The target is a STAS domain-containing protein from an unclassified Streptomyces, possibly just one domain of it. The site combines a helical face with neighbouring strands and loops, and the binder is an antibody Fv, numbered sequentially along each chain.

Target sequence: MLHVTARTGDHVTARLSEDVDLCSTPGLRAVGDRIIDEGCRHHTLDAHDTHRMDDTGITLLITWYSRLEQHGGTLRVIEVQAPSALCSCGSAWTQS

Starting design: VH: EVQLVESGGGLVQPGGSLRLSCAASGFTYSFFFAHWVRQAPGKGLEWVASILSYVGRTSYADSVKGRFTISADTSKNTAYLQMNSLRAEDTAVYYCARPEDSKDIIFNEFFAMAYWGQGTLVTVSS VL: DIQMTQSPSSLSASVGDRVTITCRASQSIGTWLAWYQQKPGKAPKLLIYSASRLQSGVPSRFSGSRSGTDFTLTISSLQPEDFATYYCQQQDLLDFINTFGQGTKVEIK

This is the structural model for those sequences.
């Protein structure tokens, strides 16, 4: 779930979930899309807790970036962690 | 200091294979996003392949699909390009390129090819 | 599939001139375009990303702009070190595809 931690003017800071993947993106999308629809143009997403992201997850972020850029907005992702997927299968698995 | 060093180029006959490597240093946090871009002698730049290893995403130019495979070994911070069924038109200098990669990403920087190696020459000739 | 048409293919200019190079996308790509400089025998160097954002360490005489599907790189006052070949690059972020323009060679007049 995308957890809003601060909102000032047209700036928002929100915390990304531990997983940003196929399973979690419907909940993330619901909150993120609503904030964009409300006209908040500058988003900071805190990835401190995020340790798994898949192609669906990155596609959601790219989609949000595209929407924000169309209106002169910005997307920043902060506190990106080293990938934890290496703990289960090593580097070869992260390619698939 | 970020550095990219390509290796593995050389002379090969048509139909042959080569494996290129791109060793990176100076990256602290990485989605491991890497590109191969080639340049035939006297010609312009041509994108070849990209990998975003963190999410398992790869892509290829139509001219190399089915013949080339991009991969990565994140423990060695190295990207690879396996080139099979090589043709004369694959003759080029092959560059490795990578974006900025840190804890804090302005998302529009994420896809730009900010860092480049000096290239490795592949010559496909009988 | 998006095609990038870069123009002119070459131009001659003097130090101090204002230089303008254009890239046209065959379809709308938003701001997903970068500009690179390449000198003979050297790797390309990123100048501009996201159509108009200046890469760190690049002189402010370089700027980028967009009007619809037309993208422009401008050098406000050409310096001796700016004689090079310039490439635009489309970045299709959703399909994960990149396409370079054919290049523009900037030569000393």
């Amino acid at each position: 779930m995308l957890h809003v931690t601060a909102r000032t003017g047209d700036h928002v800071t929100a915390r990304l979930s531990e997983d940003v993947d196929l399973c979690s993106t419907p909940g993330l999308r619901a909150v993120g899309d609503r904030i964009i629809d409300e006209g908040c143009r500058h988003h900071t997403l805190d990835a401190h807790d995020t340790h798994r992201m898949d192609d669906t997850g990155i596609t959601l972020l790219i989609t949000w970036y595209s929407r924000l850029e169309q209106h002169g907005g910005t997307l920043r992702v902060i506190e990106v962690q080293a990938p934890s997927a290496l703990c289960s299968c090593g580097s070869a698995w992260t390619q698939s | 200091e970020v550095q990219l060093v390509e290796s593995g180029g050389g002379l090969v006959q048509p139909g042959g294979s080569l494996r290129l490597s791109c060793a990176a240093s100076g990256f602290t946090y990485s989605f491991f996003f890497a590109h191969w871009v080639r340049q035939a002698p006297g010609k312009g730049l041509e994108w070849v392949a990209s990998i975003l290893s963190y999410v398992g995403r790869t892509s290829y130019a139509d001219s190399v699909k089915g013949r080339f495979t991009i991969s990565a070994d994140t423990s060695k911070n190295t990207a690879y390009l396996q080139m099979n069924s090589l043709r004369a038109e694959d003759t080029a200098v092959y560059y490795c390129a990578r974006p900025e990669d840190s804890k804090d990403i302005i998302f529009n920087e994420f896809f730009a090819m900010a860092y480049w190696g000096q290239g490795t020459l592949v010559t496909v000739s009988s | 599939d998006i095609q990038m048409t870069q123009s002119p293919s070459s131009l001659s200019a003097s130090v101090g001139d204002r230089v303008t190079i254009t890239c046209r996308a065959s379809q709308s790509i938003g701001t997903w375009l970068a500009w690179y400089q390449q000198k003979p025998g050297k790797a390309p160097k990123l100048l501009i990303y996201s159509a108009s954002r200046l890469q760190s360490g690049v002189p402010s005489r370089f700027s980028g702009s967009r009007s619809g599907t037309d993208f422009t790189l401008t050098i406000s006052s050409l310096q001796p070190e700016d004689f090079a070949t310039y490439y635009c690059q489309q970045q299709d972020l959703l399909d994960f595809i990149n396409t370079f323009g054919q290049g523009t060679k900037v030569e000393i007049k």

Initially, the third heavy-chain loop lay along target residues L75 to I78, while the light chain met the helix carrying I62 and Y65. Every structure and binding effect here was computed, not measured. Below, residues without a chain label belong to the target.

## Variant 1

The edits were heavy-chain L52N and light-chain L94F, replacing leucines that grazed I58 and rested on I62, respectively. The variant was predicted to bind far worse. The phenylalanine added T63, but the asparagine made no lasting contact, and the pose shifted. A polar side chain may have been poorly suited to greasy I58.

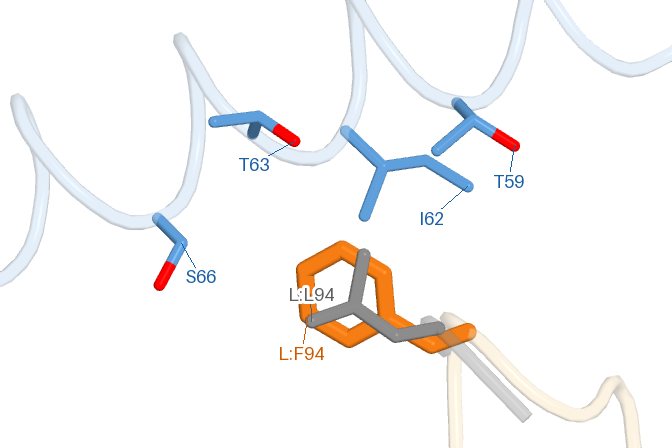
Light-chain L94F beside T59, I62, T63 and S66, with the old side chain gray, the new one orange and target residues blue. In every panel, a dashed line is a polar contact in that particular model; only those that persist from model to model count as bonds in the text.

## Variant 2

Light-chain L94F, again at the I62 contact, was paired with heavy-chain I106T, where isoleucine lay against R76. This came out ahead in the prediction and became the baseline. The ring spanned T59, I62 and T63, while the threonine only brushed L75 and R76, and heavy-chain D104 gained a salt bridge to R76. Broader helix coverage and the new charge pair may both have helped.

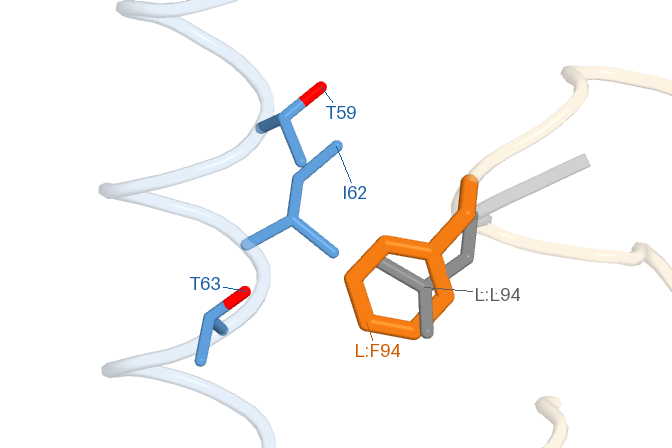
Light-chain L94F with T59, I62 and T63.

## Variant 3

Heavy-chain L52I changed a leucine now touching I58, and light-chain F94Y added a hydroxyl to the ring over T59, I62 and T63. Together they were predicted to weaken binding. The tyrosine hydrogen-bonded to T63 but left T59, the isoleucine lost I58, and the R76 salt bridge disappeared. The new bond apparently did not repay those losses.

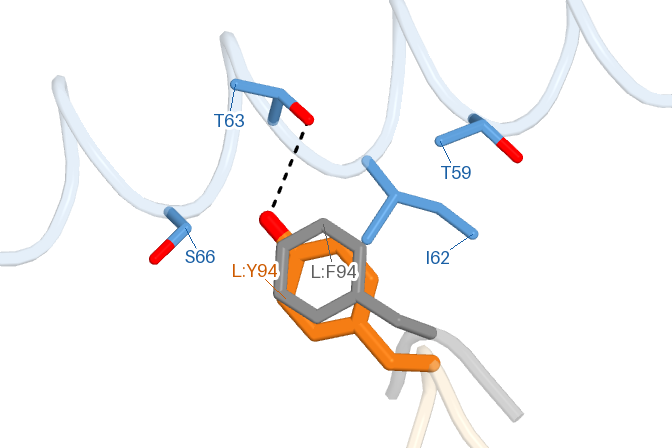
Light-chain F94Y near T59, I62, T63 and S66.

## Variant 4

Heavy-chain I105E altered a residue whose backbone hydrogen-bonded to that of V77, and light-chain F96Y altered a contact with I62. By the model, binding became much less likely. Neither replacement held the target, and backbone bonds from heavy-chain K103 to E79 and V80 vanished. A charge beside nonpolar V77 may have unsettled the strand pairing.

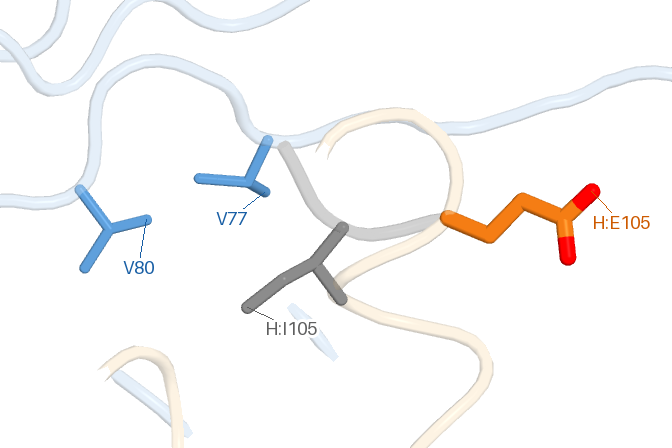
Heavy-chain I105E with V77 and V80.

## Variant 5

Heavy-chain I105T/F107G changed the residues backbone-bonded to V77 and L75. The phenylalanine also nestled among I58, L61, I62, Y65, L75 and V77. The pair was predicted to impair binding severely, and no reliable pose emerged. Glycine probably left that hydrophobic pocket empty and the loop more flexible, though the threonine may have contributed.

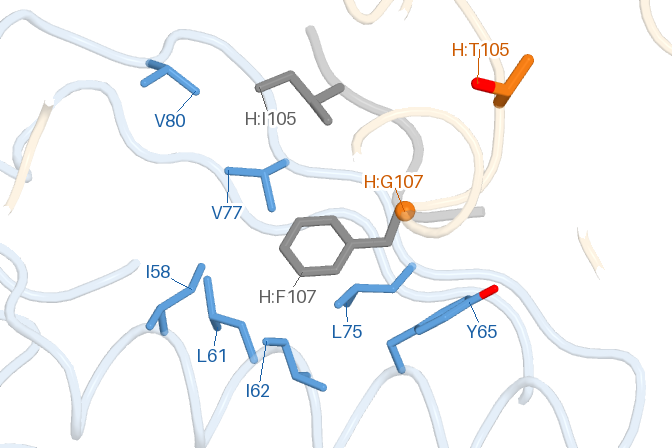
Heavy-chain I105T/F107G laid onto the earlier pose, with I58, L61, I62, Y65, L75, V77 and V80.

## Variant 6

Heavy-chain D104N neutralized the salt-bridge partner of R76, which also touched I78 and bonded to the backbone of E79. Light-chain F94I replaced the ring on the helix. The variant fell far behind in the prediction. Asparagine kept I78 and E79 but lost the bridge, while isoleucine reached only I62. Either loss could explain the drop.

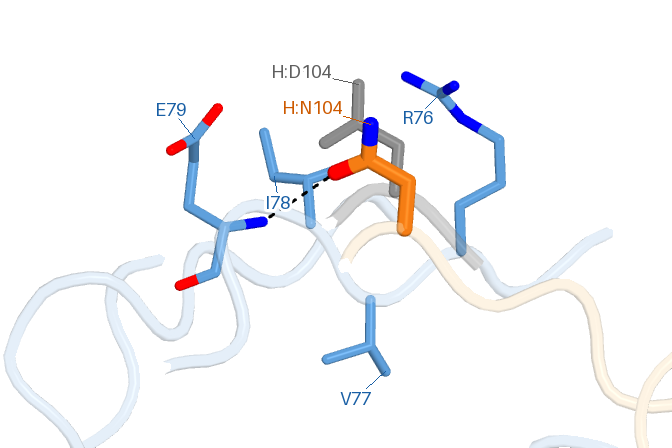
Heavy-chain D104N with R76, V77, I78 and E79.

## Variant 7

Heavy-chain L52S and light-chain F94H put polar residues at the contacts with I58 and with T59, I62 and T63. Predicted binding was much worse. Serine lost its hold, histidine merely skimmed I62, and the pose moved, suggesting that these surfaces preferred nonpolar partners.

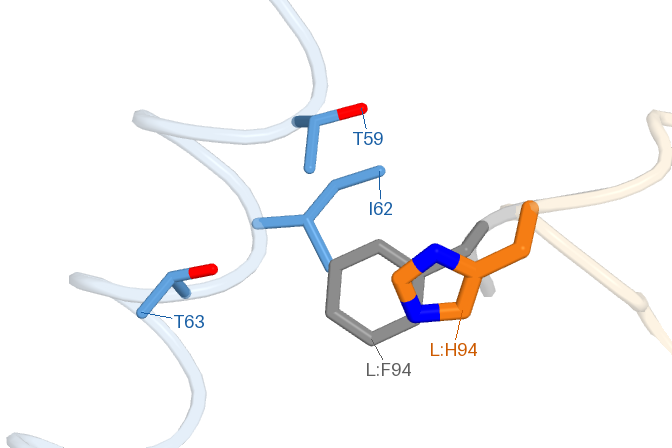
Light-chain F94H beside T59, I62 and T63.

## Variant 8

Heavy-chain D104E lengthened the acid that paired with R76 and sat close to the similarly charged E79. Light-chain D92Q changed a residue with no stable target contact. These edits were predicted to improve binding, and both entered the baseline. Glutamate kept R76 and I78 while leaving E79, giving up a hydrogen bond but plausibly easing repulsion. Contacts revealed no role for the glutamine.

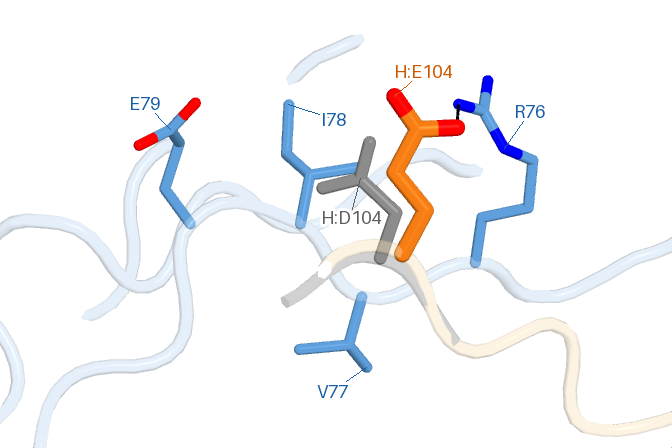
Heavy-chain D104E with R76, V77, I78 and E79.

## Variant 9

Heavy-chain L52M/F107L changed the I58 contact and the ring among L61, I62, Y65, L75 and V77. The result was far less likely to bind, by the model. Methionine retained I58, but leucine packed only against L61 and Y65, despite keeping the backbone bond to L75. The pose shifted, perhaps because the pocket was underfilled.

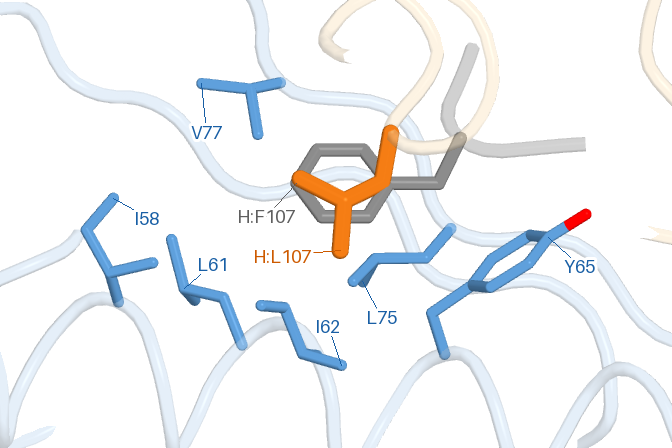
Heavy-chain F107L among I58, L61, I62, Y65, L75 and V77.

## Variant 10

Heavy-chain F107M/N108V replaced the pocket ring and an asparagine that touched Y65 and T74 and bonded to the G73 backbone. It came out behind in the prediction. Methionine kept the pocket contacts except V77, while valine scarcely met Y65. A flexible chain may have filled the space less well than a flat ring.

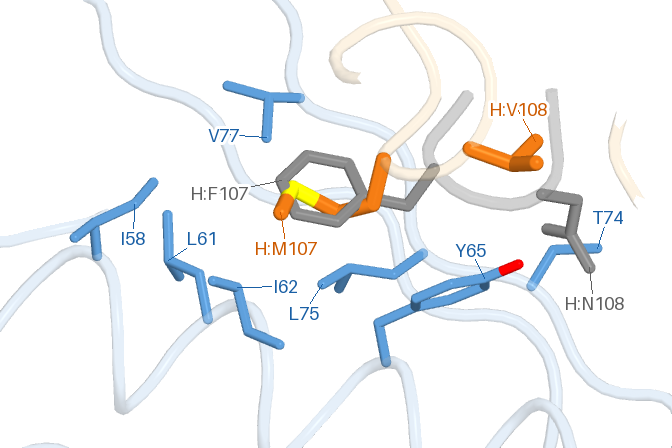
Heavy-chain F107M/N108V with I58, L61, I62, Y65, T74, L75 and V77.

## Variant 11

Heavy-chain S30G/N108D removed a side chain resting on V80 and put an acid at the contact with Y65, G73 and T74. This was predicted to bind worse. Glycine hardly touched V80, aspartate hardly touched Y65, and heavy-chain F107 lost its backbone bond to L75. The charge may have disturbed the loop beside the pocket.

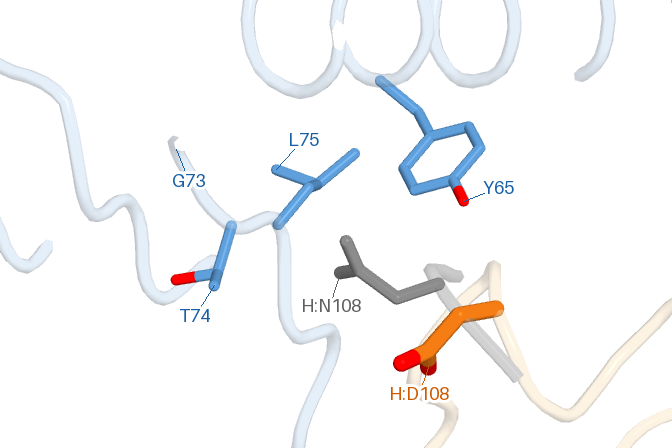
Heavy-chain N108D near Y65, G73, T74 and L75.

## Variant 12

Heavy-chain T106D/N108A changed a threonine now lying against R76 and the asparagine contacting Y65, G73 and T74. The pair was predicted to strengthen binding and was carried forward. Aspartate stayed against R76, where opposite charge could help even without a salt bridge. Alanine kept only Y65, so the G73 bond was apparently dispensable.

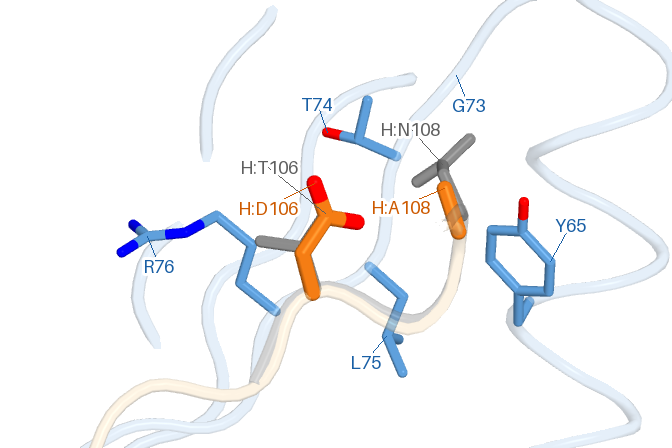
Heavy-chain T106D/N108A with Y65, G73, T74, L75 and R76.

## Variant 13

Heavy-chain L52V and light-chain L93I replaced leucines touching I58 and I62, respectively. The model rated this variant less likely to bind. Isoleucine added Y65, but valine lost I58, and heavy-chain S30 and F31 left V80. Valine was probably too short to reach across.

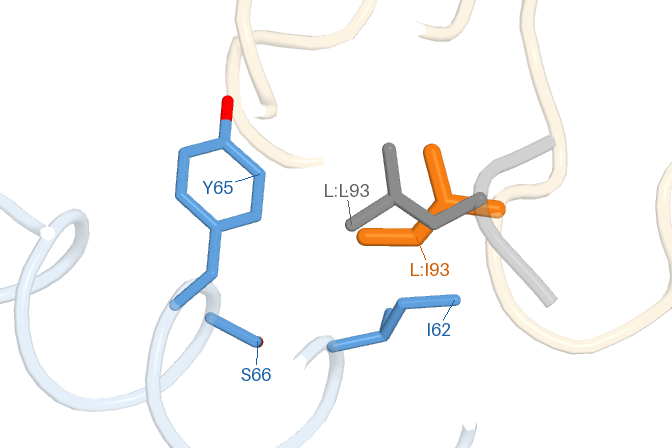
Light-chain L93I beside I62, Y65 and S66.

## Variant 14

Heavy-chain Y54F removed the hydroxyl from a ring on M53, V80 and P83, while light-chain F94R placed a charge over T59, I62 and T63. Binding was predicted to weaken sharply. Phenylalanine traded V80 for L86, and arginine only grazed I62 and T63. That uncharged patch likely offered arginine little.

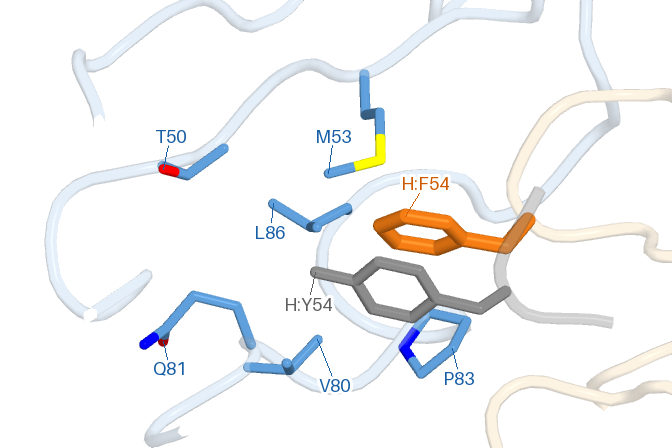
Heavy-chain Y54F with T50, M53, V80, Q81, P83 and L86.

## Variant 15

Heavy-chain Y54E/F107L replaced both the ring on M53, V80 and P83 and the ring in the pocket. It came out far behind in the prediction. Glutamate abandoned its patch for W93, while leucine kept the pocket contacts except V77. An acid on a nonpolar surface and a smaller pocket residue were both plausible costs.

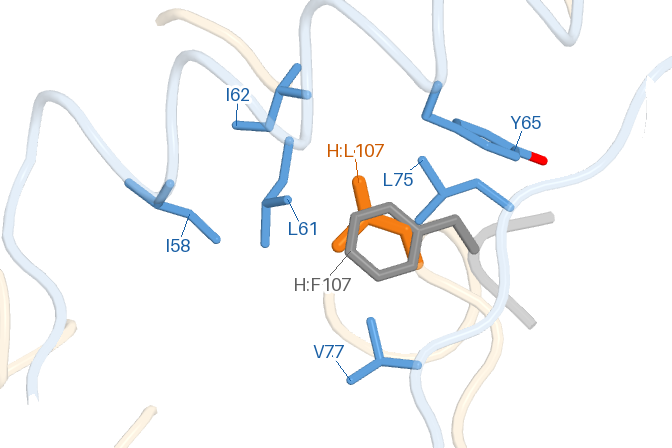
Heavy-chain F107L among I58, L61, I62, Y65, L75 and V77.

## Variant 16

Heavy-chain A114Q changed a residue with no persistent target contact, and light-chain W32N removed a ring lying on Y65. Predicted binding was about the same, so the baseline stood. Neither new residue engaged the target, but heavy-chain F111 picked up Y65, perhaps compensating for the tryptophan.

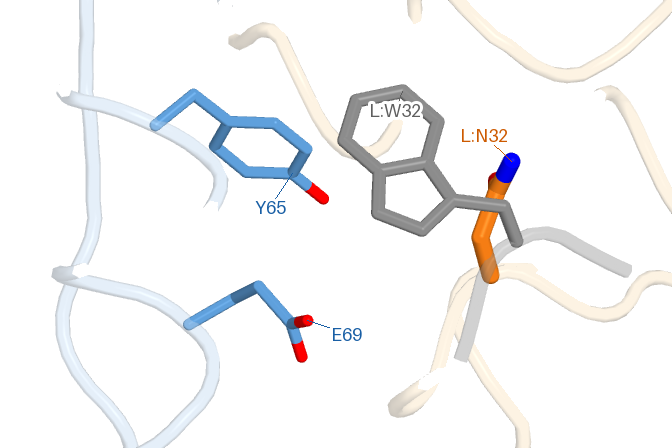
Light-chain W32N with Y65 and E69.

## What this target wants

The best design was variant 12, carrying heavy-chain D104E/I106D/N108A and light-chain D92Q/L94F. It was predicted to bind far better than the start, with a confidently modelled interface.

Final design: VH: EVQLVESGGGLVQPGGSLRLSCAASGFTYSFFFAHWVRQAPGKGLEWVASILSYVGRTSYADSVKGRFTISADTSKNTAYLQMNSLRAEDTAVYYCARPEDSKEIDFAEFFAMAYWGQGTLVTVSS VL: DIQMTQSPSSLSASVGDRVTITCRASQSIGTWLAWYQQKPGKAPKLLIYSASRLQSGVPSRFSGSRSGTDFTLTISSLQPEDFATYYCQQQQLFDFINTFGQGTKVEIK

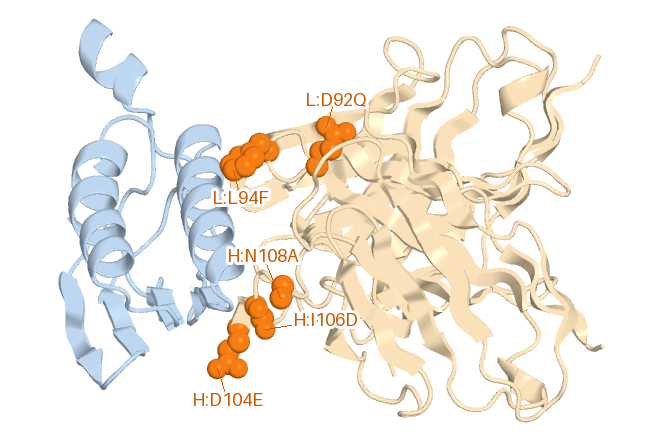
The final complex, with the target pale blue, the binder pale orange and side chains differing from the start as orange spheres.

Because edits came in pairs, individual preferences remained inferences. The predictions favored heavy-chain F107 in the pocket formed by L61, I62, Y65, L75 and V77, with heavy-chain I105 and F107 bonded along the strand backbone. They also favored acids at heavy-chain 104 and 106 facing R76, and a small alanine at heavy-chain 108. Around this core, the preferred residues were heavy-chain L52 against I58, heavy-chain Y54 over M53, V80 and P83, and light-chain F94 across T59, I62 and T63.

The changes to avoid, by the model, were shrinking the pocket ring, neutralizing the partner of R76, and placing polar or charged side chains on the hydrophobic patches.